The starting design is a 66-residue minibinder, and its partner is a Fis family transcriptional regulator from Paraburkholderia, shown here as what may be a single domain. Every structure here is modelled, and wherever binding is said to improve or suffer, that is a computer's prediction and not a measurement.

Target sequence: MLDPYNIGVCAELEIIAGMPVSKKTVSSRKAVQSRQSKRLFLPLARENAEKVVLRCRMALESIRRGDGDRTAADLMASTLLLTTFLTEAGHGLLPMSLLEETERMLFDTLNTGVQTGVWVFAEPLIRSLMTVVNEHDRQLRETRLRVVIEASARLDRYIDRQKAGAA

Starting design: MSDYEKLDFDVARLLGDIYKKNPGKKLNKLIEEKLKSGNPKFREQYERIKKKYGKKLQDLLDRFDS

Here is the predicted structure of the unmutated complex.
């Protein structure tokens, strides 16, 4: 998983995860590695965090208006899981009970959507997801990139375990 | 709630459904096309947001589209 938001907006996550070490001379390679390592101690660039959050808000608004679909629902699930993982890593302000209840409501809704084609979100779930998106916005602005990459990798492993169970 | 958070909410209300149907398309293009279509409700909403935020709206759209 190189784009946890599944919309191609977080190039920073893909670049750092996929950067080949052997493209440069030894001296130049050390300088490049040093600069990339220093970026890991800073949050995502503001414009990249802003793109992610605005796309989340647009998806949630579509859901709120009754125009939700699988893609929007999947984006909400990824956002919720990343928020939860970052909170478990010590970078969250929301109670874990709120996140756990939101997860239960969301996955019930996803199961119904998959079985019926109906992607209707109950108002308590929409309200909780608005709170989650606001928290995720704060997390992306304030949390070091290294921690975000680790949470993204954790999400990828979670998704892989779900797919393996289906086989 | 910061002014930028309020702007994000207003943009999401304006463009959320349109962007859902046109993922990856530039927001400036979506606005241009919708204004050309002559939808008066969209024009009213867009002009209200433009008046409220001024240059901040255009800066957000440009950053998203970059």
């Amino acid at each position: 998983m190189l784009d946890p938001y599944n919309i191609g907006v977080c190039a920073e996550l893909e670049i750092i995860a996929g950067m080949p070490v052997s493209k440069k001379t030894v001296s130049s390679r050390k300088a490049v590695q040093s600069r990339q390592s220093k970026r890991l101690f800073l949050p995502l660039a503001r414009e990249n965090a802003e793109k992610v959050v605005l796309r989340c808000r647009m998806a949630l608004e579509s859901i709120r208006r009754g125009d939700g679909d699988r893609t929007a629902a999947d984006l909400m699930a990824s956002t919720l899981l990343l928020t939860t993982f970052l909170t478990e890593a010590g970078h969250g302000l929301l109670p874990m009970s709120l996140l756990e209840e939101t997860e239960r409501m969301l996955f019930d809704t996803l199961n119904t959507g998959v079985q019926t084609g109906v992607w209707v979100f109950a108002e308590p779930l929409i309200r909780s997801l608005m709170t989650v998106v606001n928290e995720h916005d704060r997390q992306l602005r304030e949390t070091r990139l290294r921690v975000v990459i680790e949470a993204s990798a954790r999400l990828d492993r979670y998704i892989d375990r779900q797919k393996a169970g289906a086989a | 709630m910061s002014d930028y958070e309020k702007l994000d909410f207003d943009v999401a209300r304006l463009l959320g459904d349109i962007y859902k149907k046109n993922p990856g398309k530039k927001l400036n293009k979506l606005i241009e096309e919708k204004l050309k279509s002559g939808n008066p409700k969209f024009r009213e909403q867009y002009e209200r947001i433009k008046k409220k935020y001024g240059k901040k709206l255009q800066d957000l759209l440009d950053r998203f589209d970059s």

The binder lies on the target's helices mainly through its first helix, with help from its fourth. On the first helix, Phe9 rests on the target's Met130, Val11 on Leu54, and Ala12 on Arg57 and Met58. Tyr19 covers Met58 and hydrogen-bonds to Arg55. Charges frame this greasy strip: the binder's Asp17 pairs with the target's Arg65, and its Lys20 with Asp69. On the fourth helix, Phe64 nestles among Lys51, Leu54, Arg55 and Met58, while Arg63 pairs with Glu50. This design is the first current lead, and each step changes one residue of it.

Is the variant with methionine in place of Asp8, on the first helix, predicted to strengthen or weaken binding to the target?

Predicted to strengthen it, plainly, so it becomes the current lead. Asp8 makes only slight contact with the target's Val53, Leu54 and Arg57, whereas Met8 settles firmly against Val53 and Leu54. A greasy side chain probably suits these greasy neighbors better than a charged one. Nearby, the binder's Tyr4 now reaches Glu50 and its Glu5 pairs with Arg141.

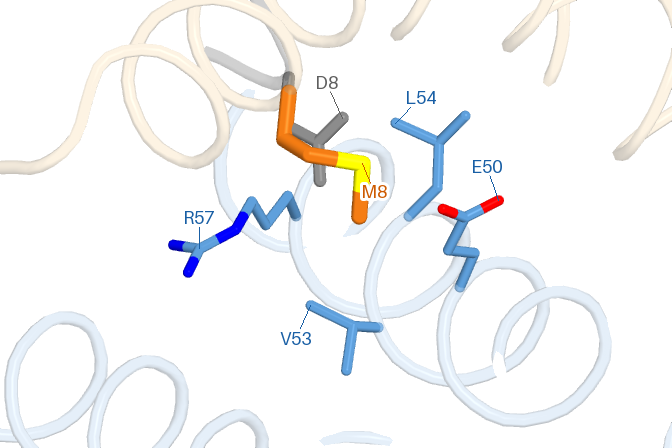
Methionine in place of Asp8, with the old side chain in gray, the new one in orange and the target's Glu50, Val53, Leu54 and Arg57 in blue. Each close-up shows one of several predicted models, with close polar atoms joined by dashes; the text follows the consensus of the predictions, so the two can differ.

Does the variant with tyrosine in place of Ser66, at the binder's tail end, still hold onto the target as well as before?

No, it is predicted to hold on far less well, and the lead stays. Ser66 offers a hydrogen bond from its backbone to the target's Lys51. With Tyr66 the model finds no dependable placement for the binder, so there are no new contacts to read. The old contact alone doesn't explain so large a loss.

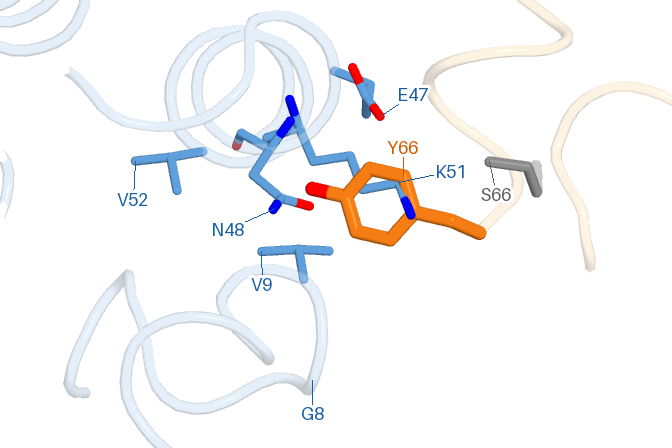
Tyrosine in place of Ser66, laid onto the earlier design's pose, near the target's Glu47, Lys51 and Val52.

Would you be able to say whether leucine in place of Ala12, mid-way along the first helix, damages the interface between this binder and the target?

Yes, predicted binding suffers badly, and the mutation is dropped. Ala12 sits snugly on the target's Arg57 and Met58. With Leu12 the modelled complex loses any reliable arrangement. Leucine is greasy too, so size is the likelier problem: there may be no room for a longer side chain.

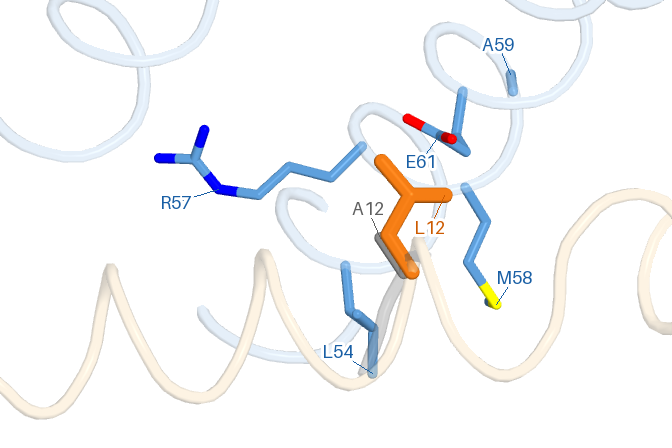
Leucine in place of Ala12, laid onto the earlier design's pose, near the target's Leu54, Arg57, Met58 and Glu61.

Is tyrosine in place of Met8 predicted to strengthen or weaken binding to the target?

Predicted to weaken it, by a large margin, so Met8 stays. Methionine lies against the target's Val53 and Leu54; with Tyr8 the binder's position can't be trusted. A bulky ring may fit poorly where a slim, flexible chain does well.

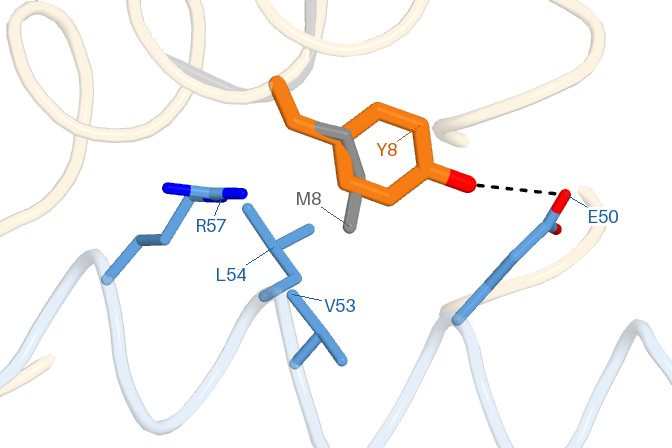
Tyrosine in place of Met8, near the target's Glu50, Val53, Leu54 and Arg57.

With glutamate in place of Met8, does the binder still hold onto the target as well as before?

No, it is expected to hold on less well, and the lead is unchanged. Glu8 gains a salt bridge with the target's Arg57 but gives up the contact with Val53 and Leu54. It also brings its negative charge near Asp137, and the binder's Glu5 loses its pairing with Arg141. One new charge pair apparently doesn't repay those losses.

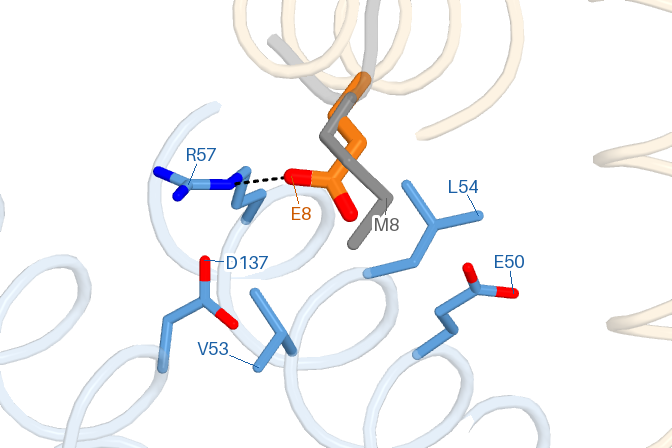
Glutamate in place of Met8, near the target's Val53, Leu54, Arg57 and Asp137.

Does tyrosine in place of Ala12 damage the interface between this binder and the target?

Yes, binding is predicted to suffer severely, and Ala12 remains. The alanine's close fit on the target's Arg57 and Met58 gives way to a complex the model can't place with any assurance. Tyrosine is far larger than alanine, which again points to crowding.

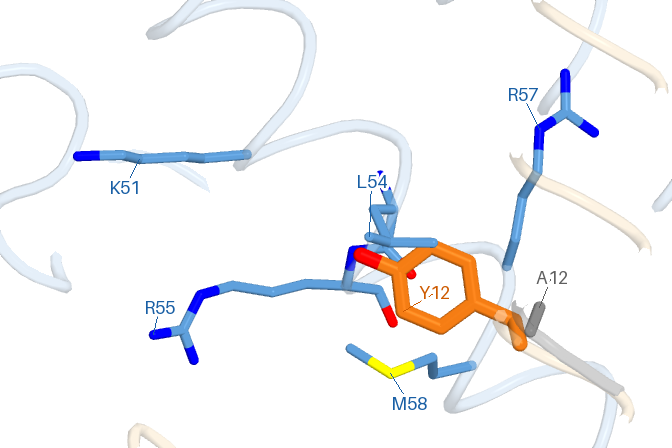
Tyrosine in place of Ala12, laid onto the earlier design's pose, near the target's Leu54, Arg55, Arg57 and Met58.

Is glutamate in place of Ala12 predicted to strengthen or weaken binding to the target?

Predicted to weaken it, and by a lot; the lead stands. One might hope for a salt bridge with the target's Arg57, which Ala12 touches, but no trustworthy arrangement emerges to show one. Glutamate is both longer than alanine and charged, and either trait could be at fault.

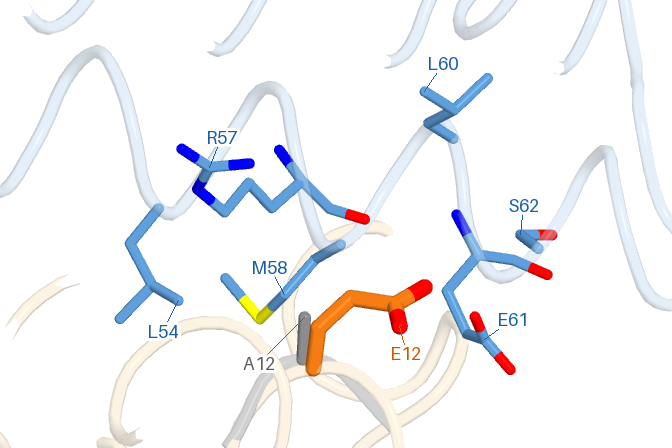
Glutamate in place of Ala12, laid onto the earlier design's pose, near the target's Arg57, Met58, Glu61 and Ser62.

Does the variant with lysine in place of Leu15, also on the first helix, still hold onto the target as well as before?

No, the prediction is that it holds on much less well, and Leu15 is kept. This leucine only grazes the target's Met58, yet with Lys15 the modelled binding position falls apart. Swapping a greasy side chain for a charged one is a drastic change, but the contacts don't show why it costs so much.

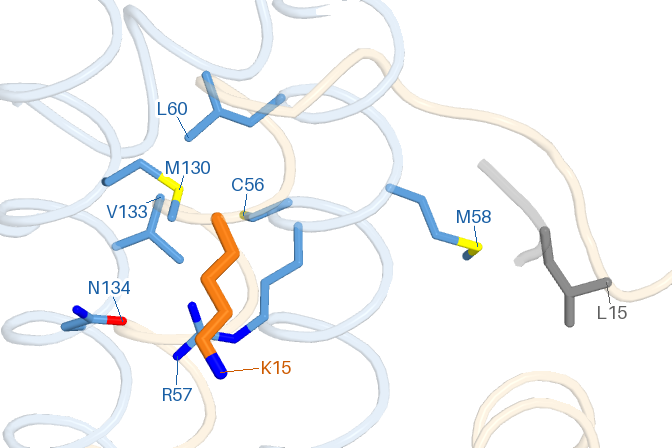
Lysine in place of Leu15, laid onto the earlier design's pose, near the target's Met58, Leu60, Met130 and Val133.

Would methionine in place of Ala12 damage the interface between this binder and the target?

Yes, predicted binding drops sharply, and the mutation isn't carried forward. Flexible, greasy methionine does well at position 8, but here it leaves no settled complex in place of alanine's contact with the target's Arg57 and Met58. Its extra length is the likely trouble.

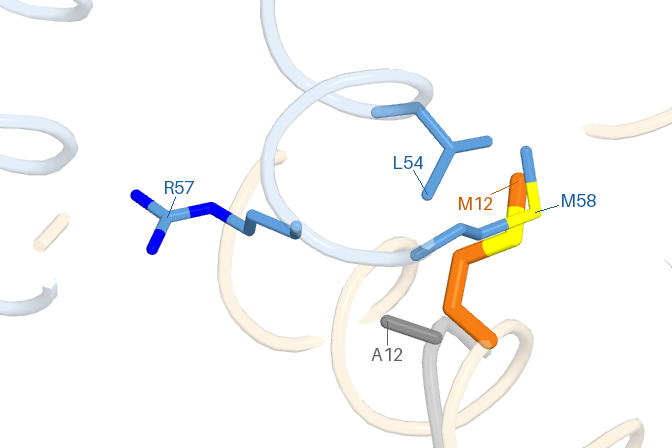
Methionine in place of Ala12, laid onto the earlier design's pose, near the target's Leu54, Arg57 and Met58.

Is isoleucine in place of Ala12 predicted to strengthen or weaken binding to the target?

Predicted to weaken it greatly, so the lead keeps Ala12. Isoleucine is greasy like alanine but bulkier, and the model can't seat the binder with confidence over the target's Arg57 and Met58. Lack of space remains the simplest reading.

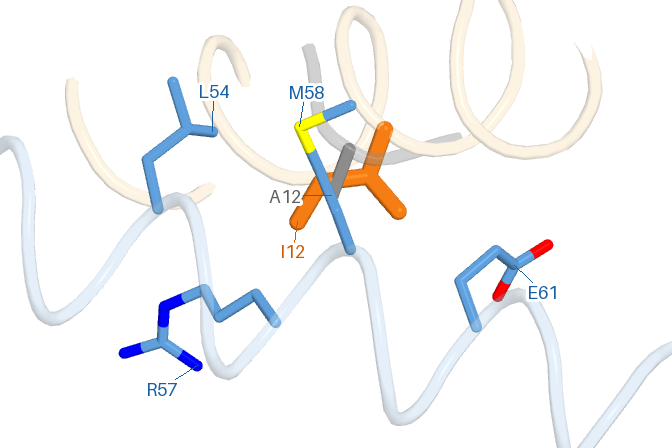
Isoleucine in place of Ala12, near the target's Leu54, Arg57, Met58 and Glu61.

With phenylalanine in place of Tyr19, toward the far end of the first helix, does the binder still hold onto the target as well as before?

No, it is predicted to hold on far less well, and Tyr19 stays. Phe19 still covers the target's Met58, but without tyrosine's hydroxyl the hydrogen bond to Arg55 is gone. The whole binder shifts, and its Lys20 loses the salt bridge with Asp69. The missing hydroxyl probably matters, though the shift blurs cause and effect.

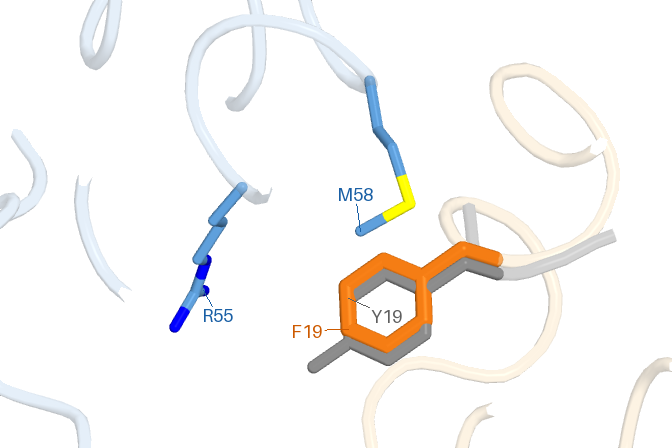
Phenylalanine in place of Tyr19, near the target's Arg55 and Met58.

Does asparagine in place of Leu60, on the fourth helix, damage the interface between this binder and the target?

Yes, binding is predicted to suffer heavily, and the lead doesn't change. Leu60 has only a faint contact with the target's Glu50, and Asn60 leaves the model without a dependable complex. So slight a contact can't account for the size of the loss.

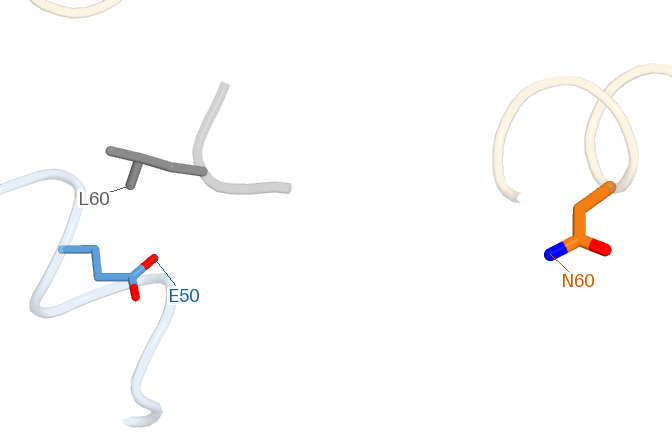
Asparagine in place of Leu60, laid onto the earlier design's pose, near the target's Glu50.

Is threonine in place of Lys20 predicted to strengthen or weaken binding to the target?

Predicted to weaken it strongly, so Lys20 is retained. The lysine pairs with the target's Asp69, hydrogen-bonds to the backbone of Asp67 and lies against Ser62. Threonine is short and uncharged, so it can't replace that salt bridge, and no reliable placement results.

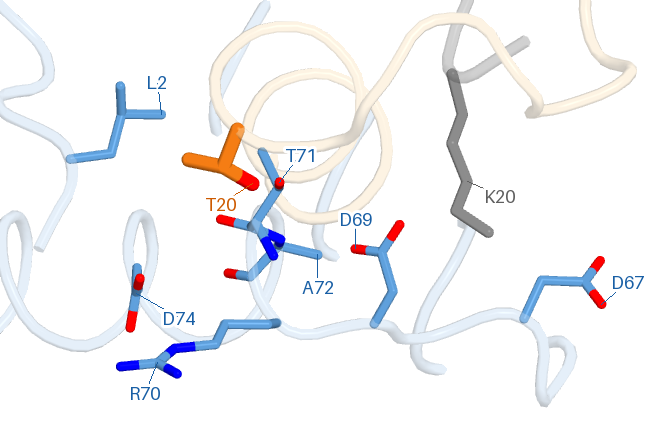
Threonine in place of Lys20, laid onto the earlier design's pose, near the target's Asp67, Asp69 and Arg70.

Does the variant with serine in place of Gly16, on the first helix, still hold onto the target as well as before?

Yes, and far better, by prediction; it becomes the current lead. Gly16 scarcely meets the target's Met58. Ser16 rests on Met58 and Glu61 and hydrogen-bonds to Arg65, while the binder's Arg13 now pairs with Glu61. A small polar side chain seems to fill a spot that glycine leaves bare. The gain comes even though Lys20 and Phe64 each give up a contact.

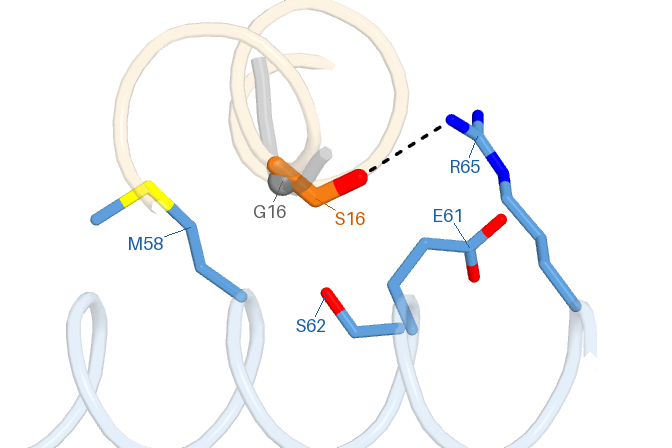
Serine in place of Gly16, near the target's Met58, Glu61, Ser62 and Arg65.

Would valine in place of Tyr19 damage the interface between this binder and the target?

Yes, predicted binding suffers badly, and the mutation is set aside. Val19 still touches the target's Met58, as Tyr19 does, so the contacts explain little. Valine lacks both the ring and the hydroxyl; since phenylalanine keeps the ring and also fails in the model, the hydroxyl may be the more telling loss.

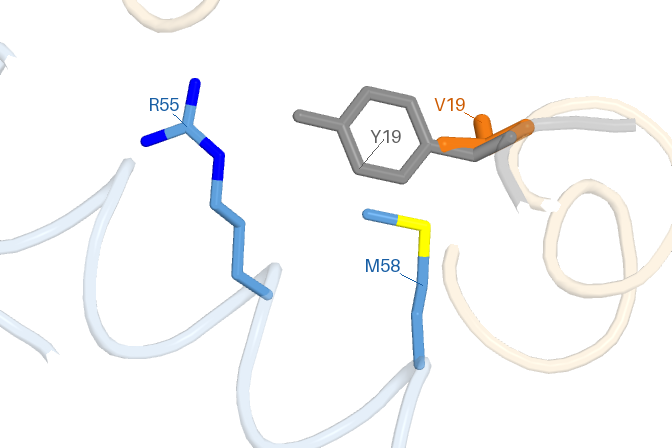
Valine in place of Tyr19, near the target's Arg55 and Met58.

Is histidine in place of Phe64, on the fourth helix, predicted to strengthen or weaken binding to the target?

Neither; predicted binding stays about the same, and the lead keeps Phe64. His64 still lies on the target's Lys51 but leaves Leu54 and Arg55, and the backbone hydrogen bond from Ser66 to Lys51 disappears too. Why these losses cost nothing isn't clear from the contacts.

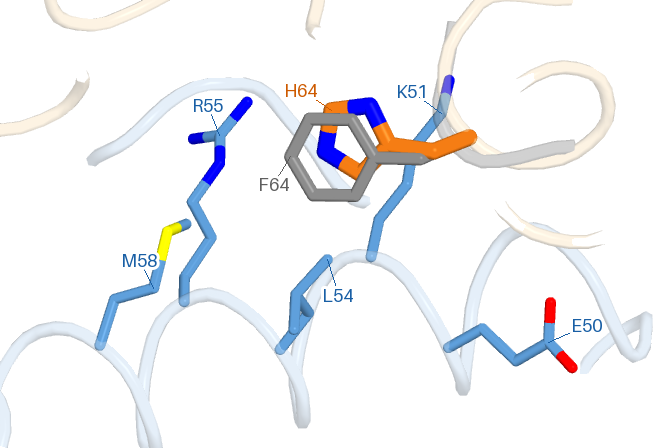
Histidine in place of Phe64, near the target's Lys51, Leu54, Arg55 and Met58.

With serine in place of Ala12, does the binder still hold onto the target as well as before?

Yes, just about as well, the model suggests, though without a gain that would replace the lead. Ser12 keeps alanine's contacts with the target's Arg57 and Met58. Serine is only slightly larger than alanine, which fits the idea that this position tolerates small side chains.

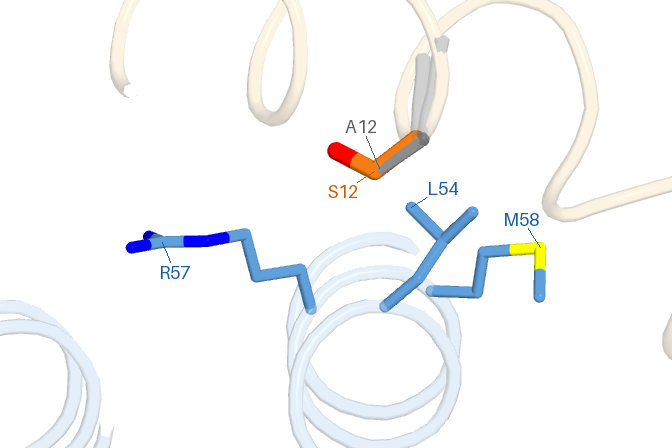
Serine in place of Ala12, near the target's Leu54, Arg57 and Met58.

Would you be able to say whether tryptophan in place of Phe9, on the first helix, damages the interface between this binder and the target?

No, it is predicted to benefit binding, plainly, and it becomes the current lead. Phe9 only lightly touches the target's Arg57 and Met130. Trp9 spreads over both, plus Leu60, Glu61 and Val133, and hydrogen-bonds to Asn134. The larger aromatic surface, with a polar group phenylalanine lacks, likely accounts for the gain.

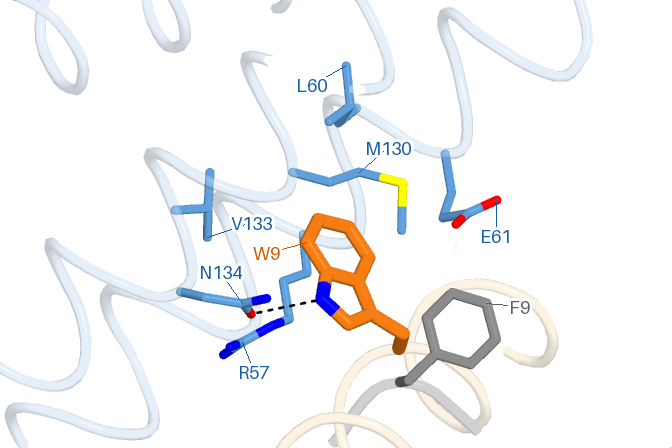
Tryptophan in place of Phe9, near the target's Arg57, Met130, Val133 and Asn134.

The best design overall is this one, carrying Met8, Trp9 and Ser16, and its predicted binding is far better than the starting design's.

Final design: MSDYEKLMWDVARLLSDIYKKNPGKKLNKLIEEKLKSGNPKFREQYERIKKKYGKKLQDLLDRFDS

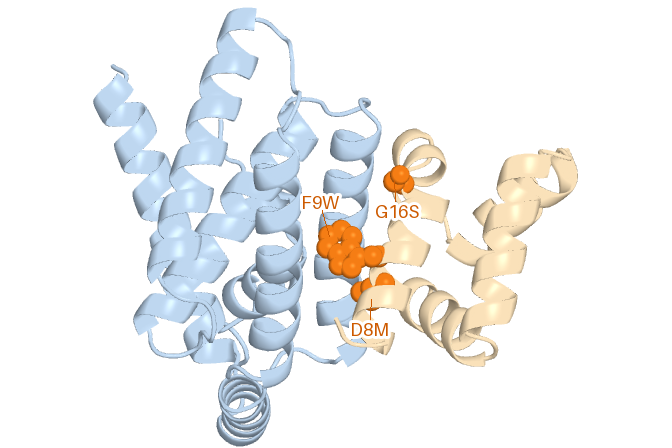
The whole final complex, with the target in pale blue, the binder in pale orange and the side chains that differ from the start as orange spheres.

What does this target want from a binder? The predictions favor a first helix that carries most of the interface, with side chains matched closely to their spots. Position 8 calls for a slim, greasy side chain against the target's Val53 and Leu54; a ring or a negative charge there is best avoided. Position 9 rewards a broad aromatic that reaches from Arg57 to Asn134. Position 12 needs something small, alanine or serine, because every larger side chain tried there fares far worse. Position 16 gains from serine, beside Met58 and Arg65.

Further along, keep tyrosine at 19, where neither phenylalanine nor valine substitutes well, and a long positive side chain at 20 to meet Asp67 and Asp69. Asp17 opposite Arg65, Arg13 opposite Glu61 and Arg63 opposite Glu50 look like sensible charge pairs, but no step tests them. On the fourth helix, position 64 accepts phenylalanine or histidine. Polar replacements for Leu15 and Leu60, and tyrosine at 66, are predicted to be costly for reasons the contacts leave open, so light contact with the target is no guarantee that a residue is free to change.